# Reshaping a minibinder against a ferroxidase

The target was a ferroxidase, a type of enzyme that oxidizes ferrous iron. Its binding site spanned a largely hydrophobic helical surface, edged with charged side chains, and a neighboring loop.

Target sequence: MIPLATREEIIRVLNDDLKGEIEAILTYVKHFAVIKECEISRETEEISLDEMRHVEWLASAVVDLGGEPAIDHMPLNFGGNTVQDMLRRDVELEKGAVKQYEEHIFAIDDPKLKKLLTKIKFEEEEHLSDFSEMLEEIS

Starting minibinder, 66 residues: MMTLDEAYKELDKAVKLFKGGDKSEGMKAFSKIIKAAYKEAEGDDEKAKEFEKRFKKALEKVFFKR

Predicted structure:
């Protein structure tokens, strides 16, 4: 990603991150509501709570820049009907999030925003590890 | 089991918790509501889409001051 020069470009990028977090919330909540394996369901629920905190942090950052938070998401994809399919989708989402945050951390010149996005990326890396371990255990 | 109508009422309460400064309880309330709504809407894409629309409006109320 090319380094961002304007406040409006930064707001757009943060709103893209916000949309990804809302997509993750809705996907993970649907999954833990239907997954019968109690431990996987519980861990997926806890991960969704982290994503809700990320939404608050990102929306606040957008407002602080004078932007309007984009409360939206890409078309939802829940994977398939098996717990394996659901966890594969969750892993895919977390991989995409880590990559997107890496790109945005590089592109954004603001040290405070870099720190925020780095903290979020670290948590997404933990989620990626958690979903990957759950998927490996049931495969 | 919370119905979709009950879930919609609870969204308004969760918004009030967030705006009143009780963000931890607001997040827990949102998670419970989303879980119940998707469980009731299982297999019904139109109900799921309606809930997603209402949930997005609830988030707008939390973060927009207008």
């Amino acid at each position: 990603m090319i380094p961002l020069a304007t406040r409006e470009e930064i707001i757009r990028v943060l709103n893209d991150d916000l949309k990804g977090e809302i997509e993750a919330i809705l996907t993970y909540v649907k999954h833990f509501a239907v997954i019968k394996e109690c431990e996987i369901s519980r861990e997926t629920e806890e991960i969704s709570l982290d994503e809700m905190r990320h939404v608050e942090w990102l929306a606040s950052a957008v407002v602080d820049l004078g932007g309007e938070p984009a409360i939206d998401h890409m078309p939802l994809n829940f994977g398939g009907n098996t717990v394996q399919d659901m966890l594969r989708r969750d892993v895919e989402l977390e991989k995409g999030a880590v990559k997107q945050y890496e790109e945005h951390i590089f592109a954004i010149d603001d040290p405070k925003l870099k720190k925020l996005l780095t903290k979020i990326k670290f948590e997404e890396e933990e989620h990626l590890s958690d979903f990957s371990e759950m998927l490996e255990e049931i495969s | 089991m919370m119905t979709l109508d009950e879930a919609y009422k609870e969204l308004d309460k969760a918004v009030k918790l967030f705006k009143g400064g009780d963000k931890s309880e607001g997040m827990k309330a949102f998670s419970k509501i989303i879980k119940a709504a998707y469980k009731e809407a299982e297999g019904d894409d139109e109900k799921a889409k309606e809930f997603e629309k209402r949930f997005k409006k609830a988030l707008e109320k939390v973060f927009f001051k207008r």

The binder's second and third helices made most of the starting contacts. Each mutant was built from, and compared with, the best binder so far, called the working design. Nothing here was measured: the structures were predicted, and every statement about binding was inferred from them.

## Glu25Ala, Met27Phe and Tyr38Phe

With Glu25Ala, Met27Phe and Tyr38Phe together, predicted binding was unchanged. All three lay in helix 2, where position 25 had no regular target contact before or after. Phe27 inherited methionine's contacts with target Met52 and Arg53, and Phe38 kept tyrosine's with target Leu26, Lys30 and Phe78, suggesting that these needed no hydroxyl.

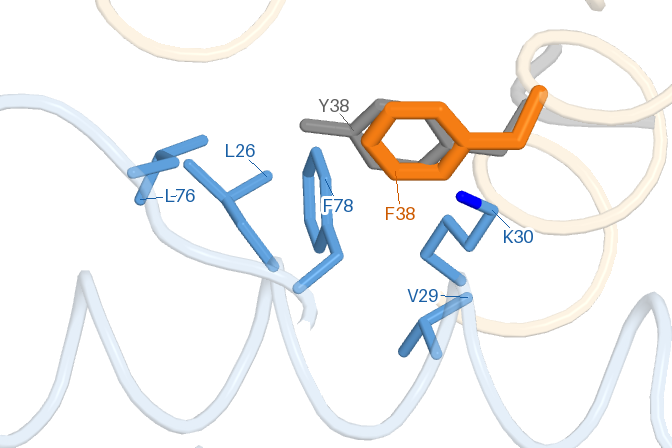
Tyr38Phe beside target Leu26, Lys30 and Phe78, with the old side chain gray, the new one orange and target residues blue. In every panel, a dashed line is a polar contact in that particular model; the text counts only contacts that most of the models share.

## Phe18Tyr

Phe18Tyr left predicted affinity about level. This helix 1 position had lacked a lasting contact, whereas tyrosine reached target Met52 in a shifted pose. Other contacts slipped, including binder Leu59 against target Ile71, so the gains and losses may have canceled.

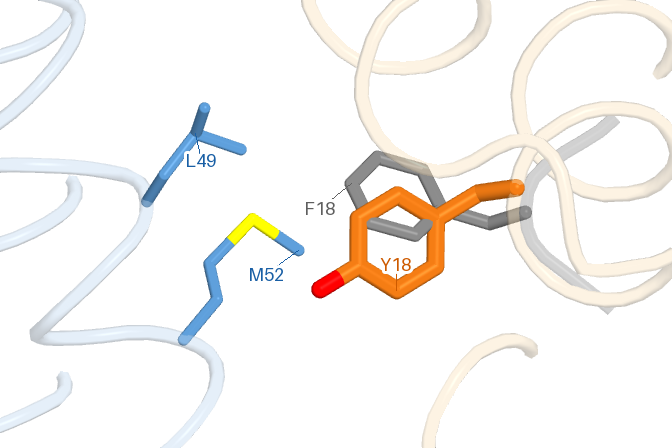
Phe18Tyr near target Leu49 and Met52, with the old binder overlaid on the new pose.

## Met27Leu

Met27Leu performed much like the working design in silico. Leucine, shorter than methionine but also hydrophobic, still rested against target Met52 while losing Arg53. Along with the earlier phenylalanine, it suggested that this position accepted several nonpolar shapes.

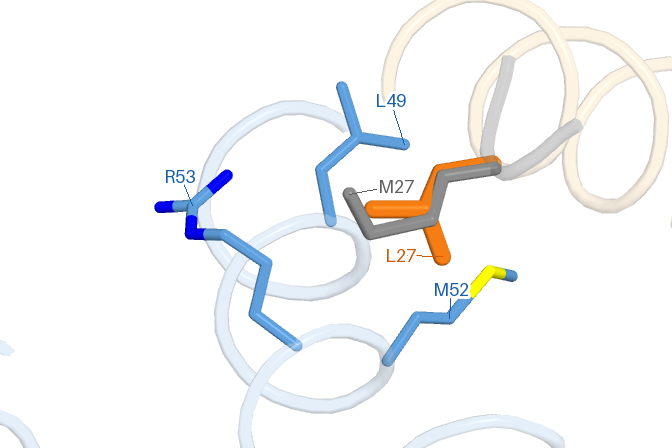
Met27Leu beside target Leu49, Met52 and Arg53.

## Phe55Ile

Predicted binding held steady with Phe55Ile. The helix 3 phenylalanine had leaned on target Leu26, which the smaller isoleucine only grazed. Binder Tyr38 also lost that leucine, while binder Phe64 picked up target Ala70. A ring at position 55 appeared dispensable.

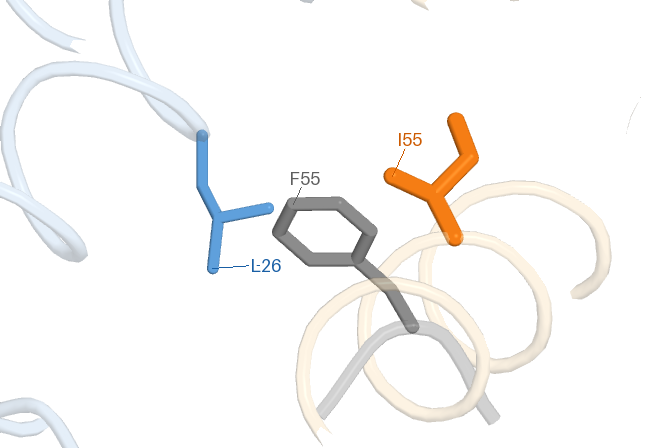
Phe55Ile opposite target Leu26.

## Phe63Leu and Arg66Asn

Pairing Phe63Leu with Arg66Asn made no appreciable difference to predicted affinity. Near the end of helix 3, phenylalanine had covered target Val55, Glu56 and Ala59, but leucine kept only Ala59. The neutral Asn66 gave up the tail's salt bridge to target Glu68. A new contact between binder Phe18 and target Glu56 may have compensated.

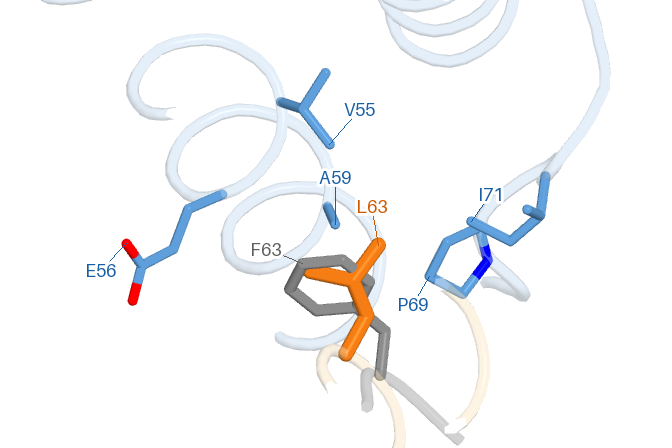
Phe63Leu with target Val55, Glu56 and Ala59.

## Arg66Ala

Arg66Ala was neutral for predicted binding. Alanine removed the salt bridge to target Glu68 and formed no persistent contact instead. Exposed charge pairs at flexible chain ends often contribute little, which would fit both replacements so far at this position.

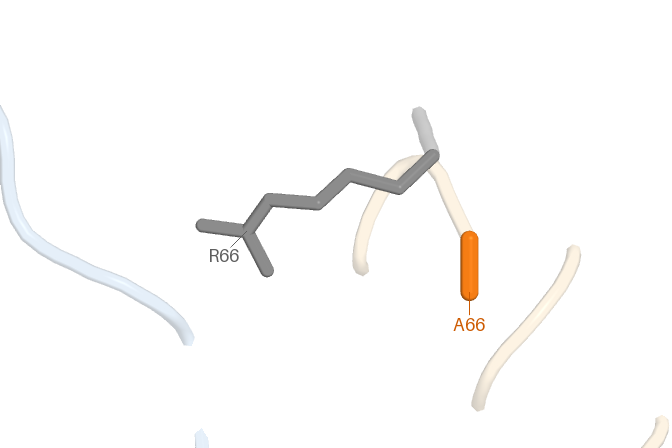
Arg66Ala with the old binder overlaid on the new pose and no target residue near enough to show.

## Lys35Tyr, Tyr38Leu and Phe55Arg

The mutant combining Lys35Tyr, Tyr38Leu and Phe55Arg underperformed in silico. It could not be placed reliably on the target, leaving its contacts unknown. Previously, binder Lys35 had lain against target Phe32 and Ala33, while binder Tyr38 and Phe55 shared target Leu26. Shrinking one of those rings and swapping the other for a charge could have disrupted that hydrophobic patch, but no single replacement could be blamed.

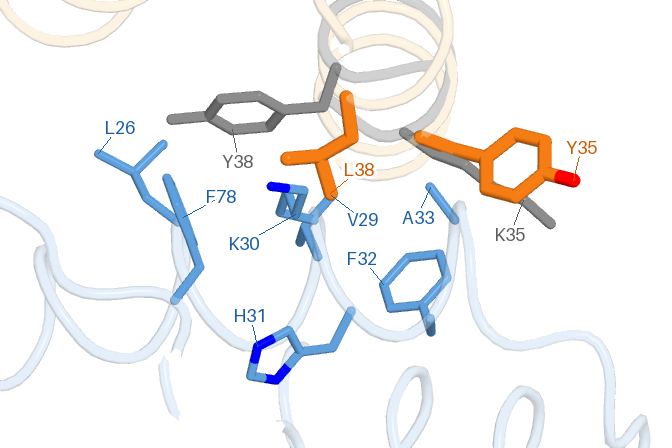
Tyr38Leu and Lys35Tyr, overlaid on the earlier pose, near target Leu26, Lys30, Phe32 and Ala33.

## Lys35Asn, Lys39Leu and Arg66Lys

Lys35Asn, Lys39Leu and Arg66Lys together left predicted binding essentially the same. The shorter Asn35 lost target Phe32 and merely brushed Ala33 and Val34. Leu39 dropped a faint contact with target Ala33, and Lys66 did not retain the Glu68 salt bridge despite its charge. The pose shifted, bringing binder Phe18 and Phe63 onto target Met52, perhaps offsetting the losses.

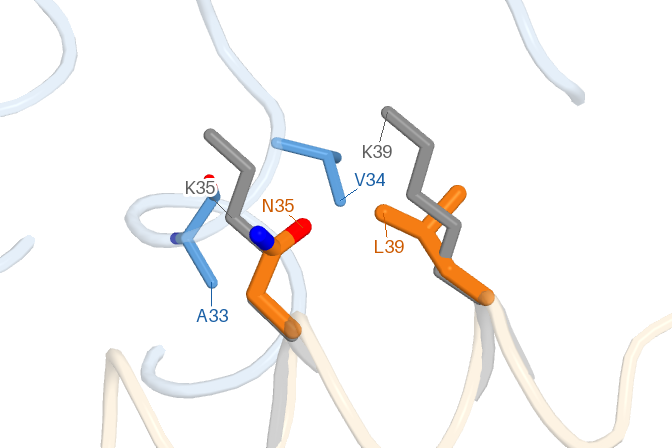
Lys35Asn and Lys39Leu near target Ala33 and Val34, with the old binder overlaid on the new pose.

## Leu59Arg

Predicted affinity fell with Leu59Arg. From helix 3, leucine had nestled against target Ile22 and Ile71, whereas the mutant had no dependable binding pose. The likely problem was a long, charged side chain among nonpolar neighbors that could not replace the water around it.

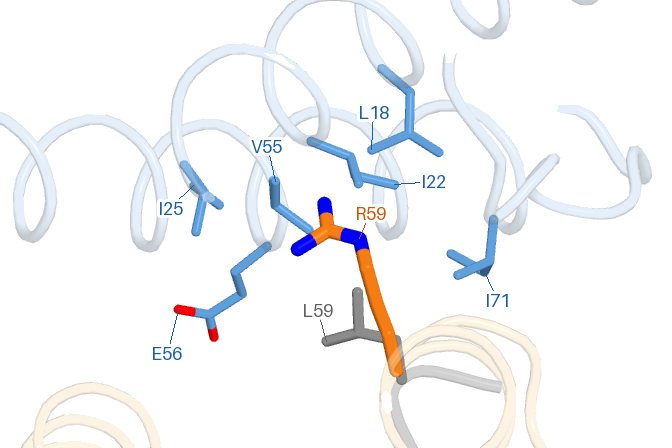
Leu59Arg, overlaid on the earlier pose, among target Ile22, Ile25, Val55 and Ile71.

## Ser31Tyr

Ser31Tyr was predicted to destabilize the complex. The small helix 2 serine had been in glancing contact with target Val29, Phe32, Glu45, Ser48 and Leu49. With tyrosine, the binder's placement became uncertain, possibly because the ring exceeded the available space.

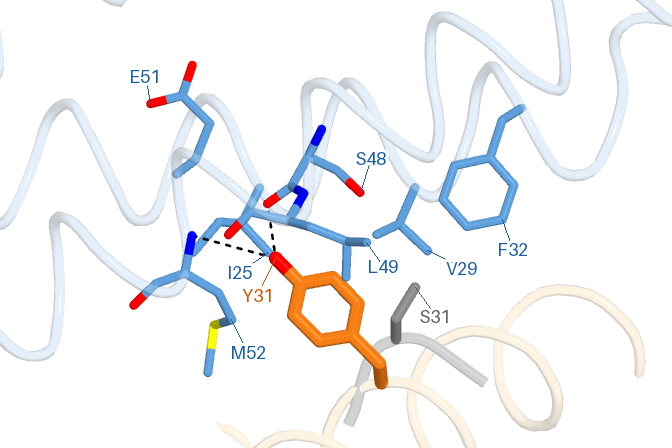
Ser31Tyr among target Val29, Phe32, Ser48, Leu49 and Met52.

## Ser31Phe

Ser31Phe reduced predicted binding. It too exchanged serine's light contacts for a complex that could not be modelled convincingly. Since phenylalanine lacks tyrosine's hydroxyl, ring bulk was the more plausible shared cause.

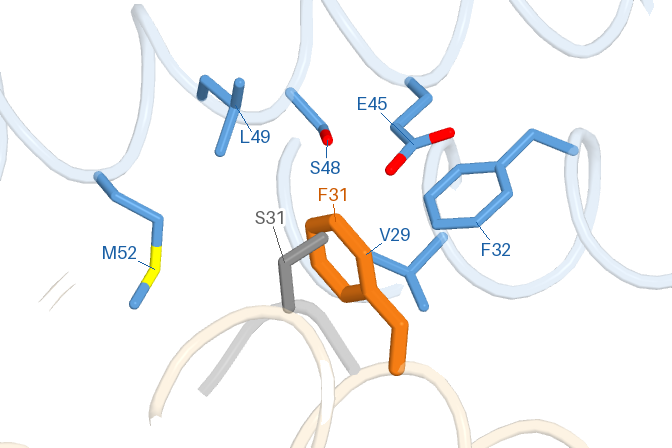
Ser31Phe among target Val29, Phe32, Glu45, Leu49 and Met52.

## Ser24Glu, Met27Leu and Ile34Leu

With Ser24Glu, Met27Leu and Ile34Leu, predicted affinity rose, and this mutant replaced the starting binder as the working design. Ser24 had made no consistent contact, but glutamate offered the length and charge for a salt bridge to target Arg53. Further along helix 2, Leu27 preserved contacts with target Met52 and Arg53, and Leu34 with Val29. Binder Tyr38 also gained target Val29, while binder Leu59 lost target Ile22.

Met27Leu alone had been neutral. The salt bridge was an attractive explanation, but its effect could not be separated from Ile34Leu or from the combination.

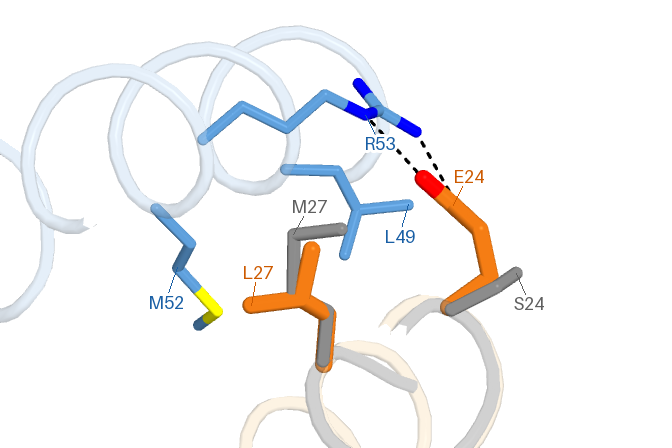
Met27Leu and Ser24Glu beside target Leu49, Met52 and Arg53.

## Phe64Ile

Phe64Ile outperformed the working design in silico and was carried forward. Just beyond helix 3, phenylalanine had by now settled against target Pro69 and Ile71, while isoleucine lay against Glu68. A compact, branched side chain may have suited this target loop better, though the contacts alone did not explain the gain.

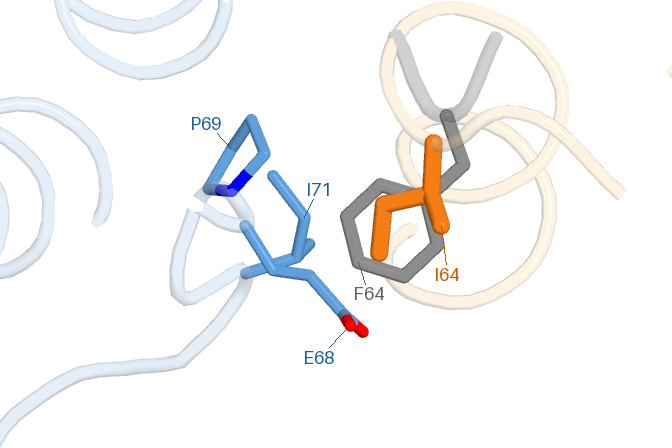
Phe64Ile beside target Glu68, Pro69 and Ile71.

## Ser31Val and Lys56Leu

Predicted affinity increased greatly with Ser31Val and Lys56Leu, and both entered the working design. Ser31 had been touching target Met52, whereas valine fitted against Phe32 and Leu49, plausibly adding hydrophobic surface where aromatic rings had been too large. In helix 3, Leu56 kept lysine's contact with target Ile71 but surrendered its salt bridge to Asp72 and its hydrogen bond and packing with His73.

Binder Lys28 also gained target Leu49, and binder Ile64 gained target Pro69. Better nonpolar packing seemed to outweigh the lost polar bonds, although neither replacement was tried alone.

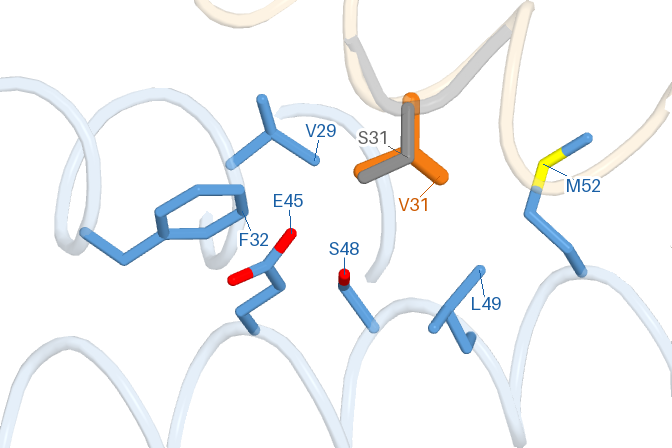
Ser31Val among target Val29, Phe32, Leu49 and Met52.

## Glu60Lys

Glu60Lys left predicted binding where it was, and glutamate stayed. Both side chains reached target Ile71 from helix 3. That contact probably depended on their carbon stems rather than on the sign of their charge.

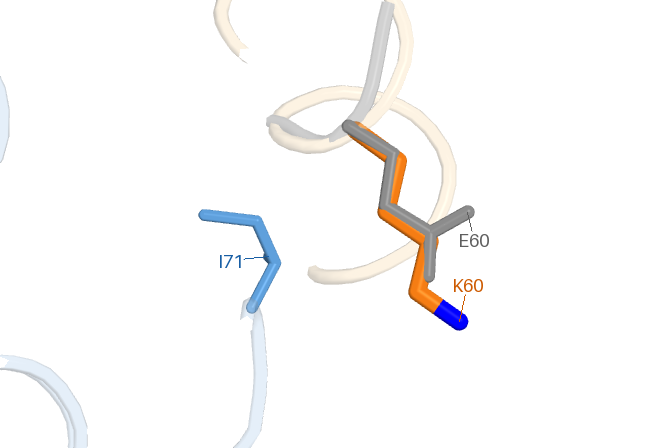
Glu60Lys next to target Ile71.

## Glu24Ser, Val31Ser and Ile64Phe

Restoring three starting residues through Glu24Ser, Val31Ser and Ile64Phe made predicted affinity fall sharply. Ser24 lost the salt bridge to target Arg53. Ser31 hydrogen-bonded to target Glu45 in place of valine's packing against Phe32 and Leu49. Phe64 only skimmed target Val63 and Pro69, where isoleucine had engaged Glu68, Pro69 and Ile71.

The three retained leucines, at binder positions 27, 34 and 56, could not sustain the predicted gain. The reverted positions mattered as a group, but their individual shares remained unresolved.

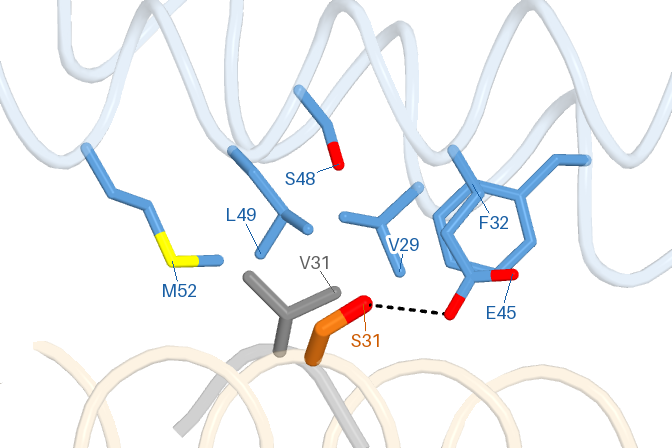
Val31Ser among target Phe32, Glu45, Leu49 and Met52.

## The resulting design

The best design overall carried Ser24Glu, Met27Leu, Ser31Val, Ile34Leu, Lys56Leu and Phe64Ile. It far outperformed the starting binder in silico, and its interface was modelled with confidence.

Final sequence: MMTLDEAYKELDKAVKLFKGGDKEEGLKAFVKILKAAYKEAEGDDEKAKEFEKRFLKALEKVFIKR

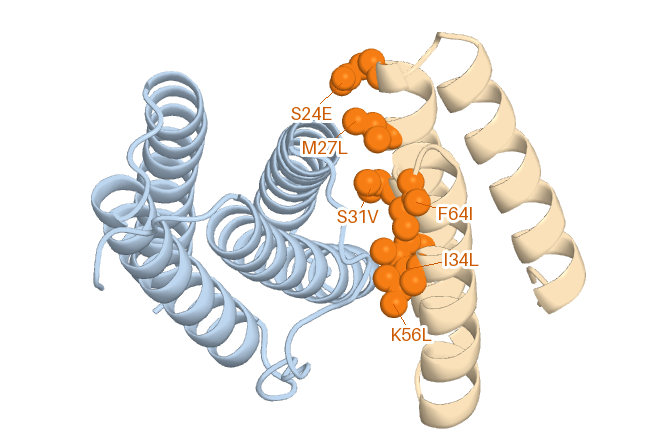
The final complex, with the target pale blue, the binder pale orange and the changed side chains as orange spheres.

## What this target wants from a binder

The predictions favored a hydrophobic interface with carefully sized side chains. On binder helix 2, that meant nonpolar residues at 27 and 30 against target Met52, a small valine at 31 against target Phe32 and Leu49, and Leu34 and an aromatic residue at 38 over target Leu26 and Val29. At the edge, binder Glu24 and Lys23 paired with target Arg53 and Glu56.

On helix 3 and the tail, the favored arrangement gathered binder Leu56, Leu59, Phe63 and Ile64 around target Ile71, with isoleucine preferred over phenylalanine at 64. Binder position 60 tolerated either charge, and the salt bridge from position 66 appeared expendable.

The predictions argued against aromatic rings at binder position 31, arginine at 59, and the combination of Tyr35, Leu38 and Arg55. They also disfavored giving up binder Glu24, Val31 and Ile64 together.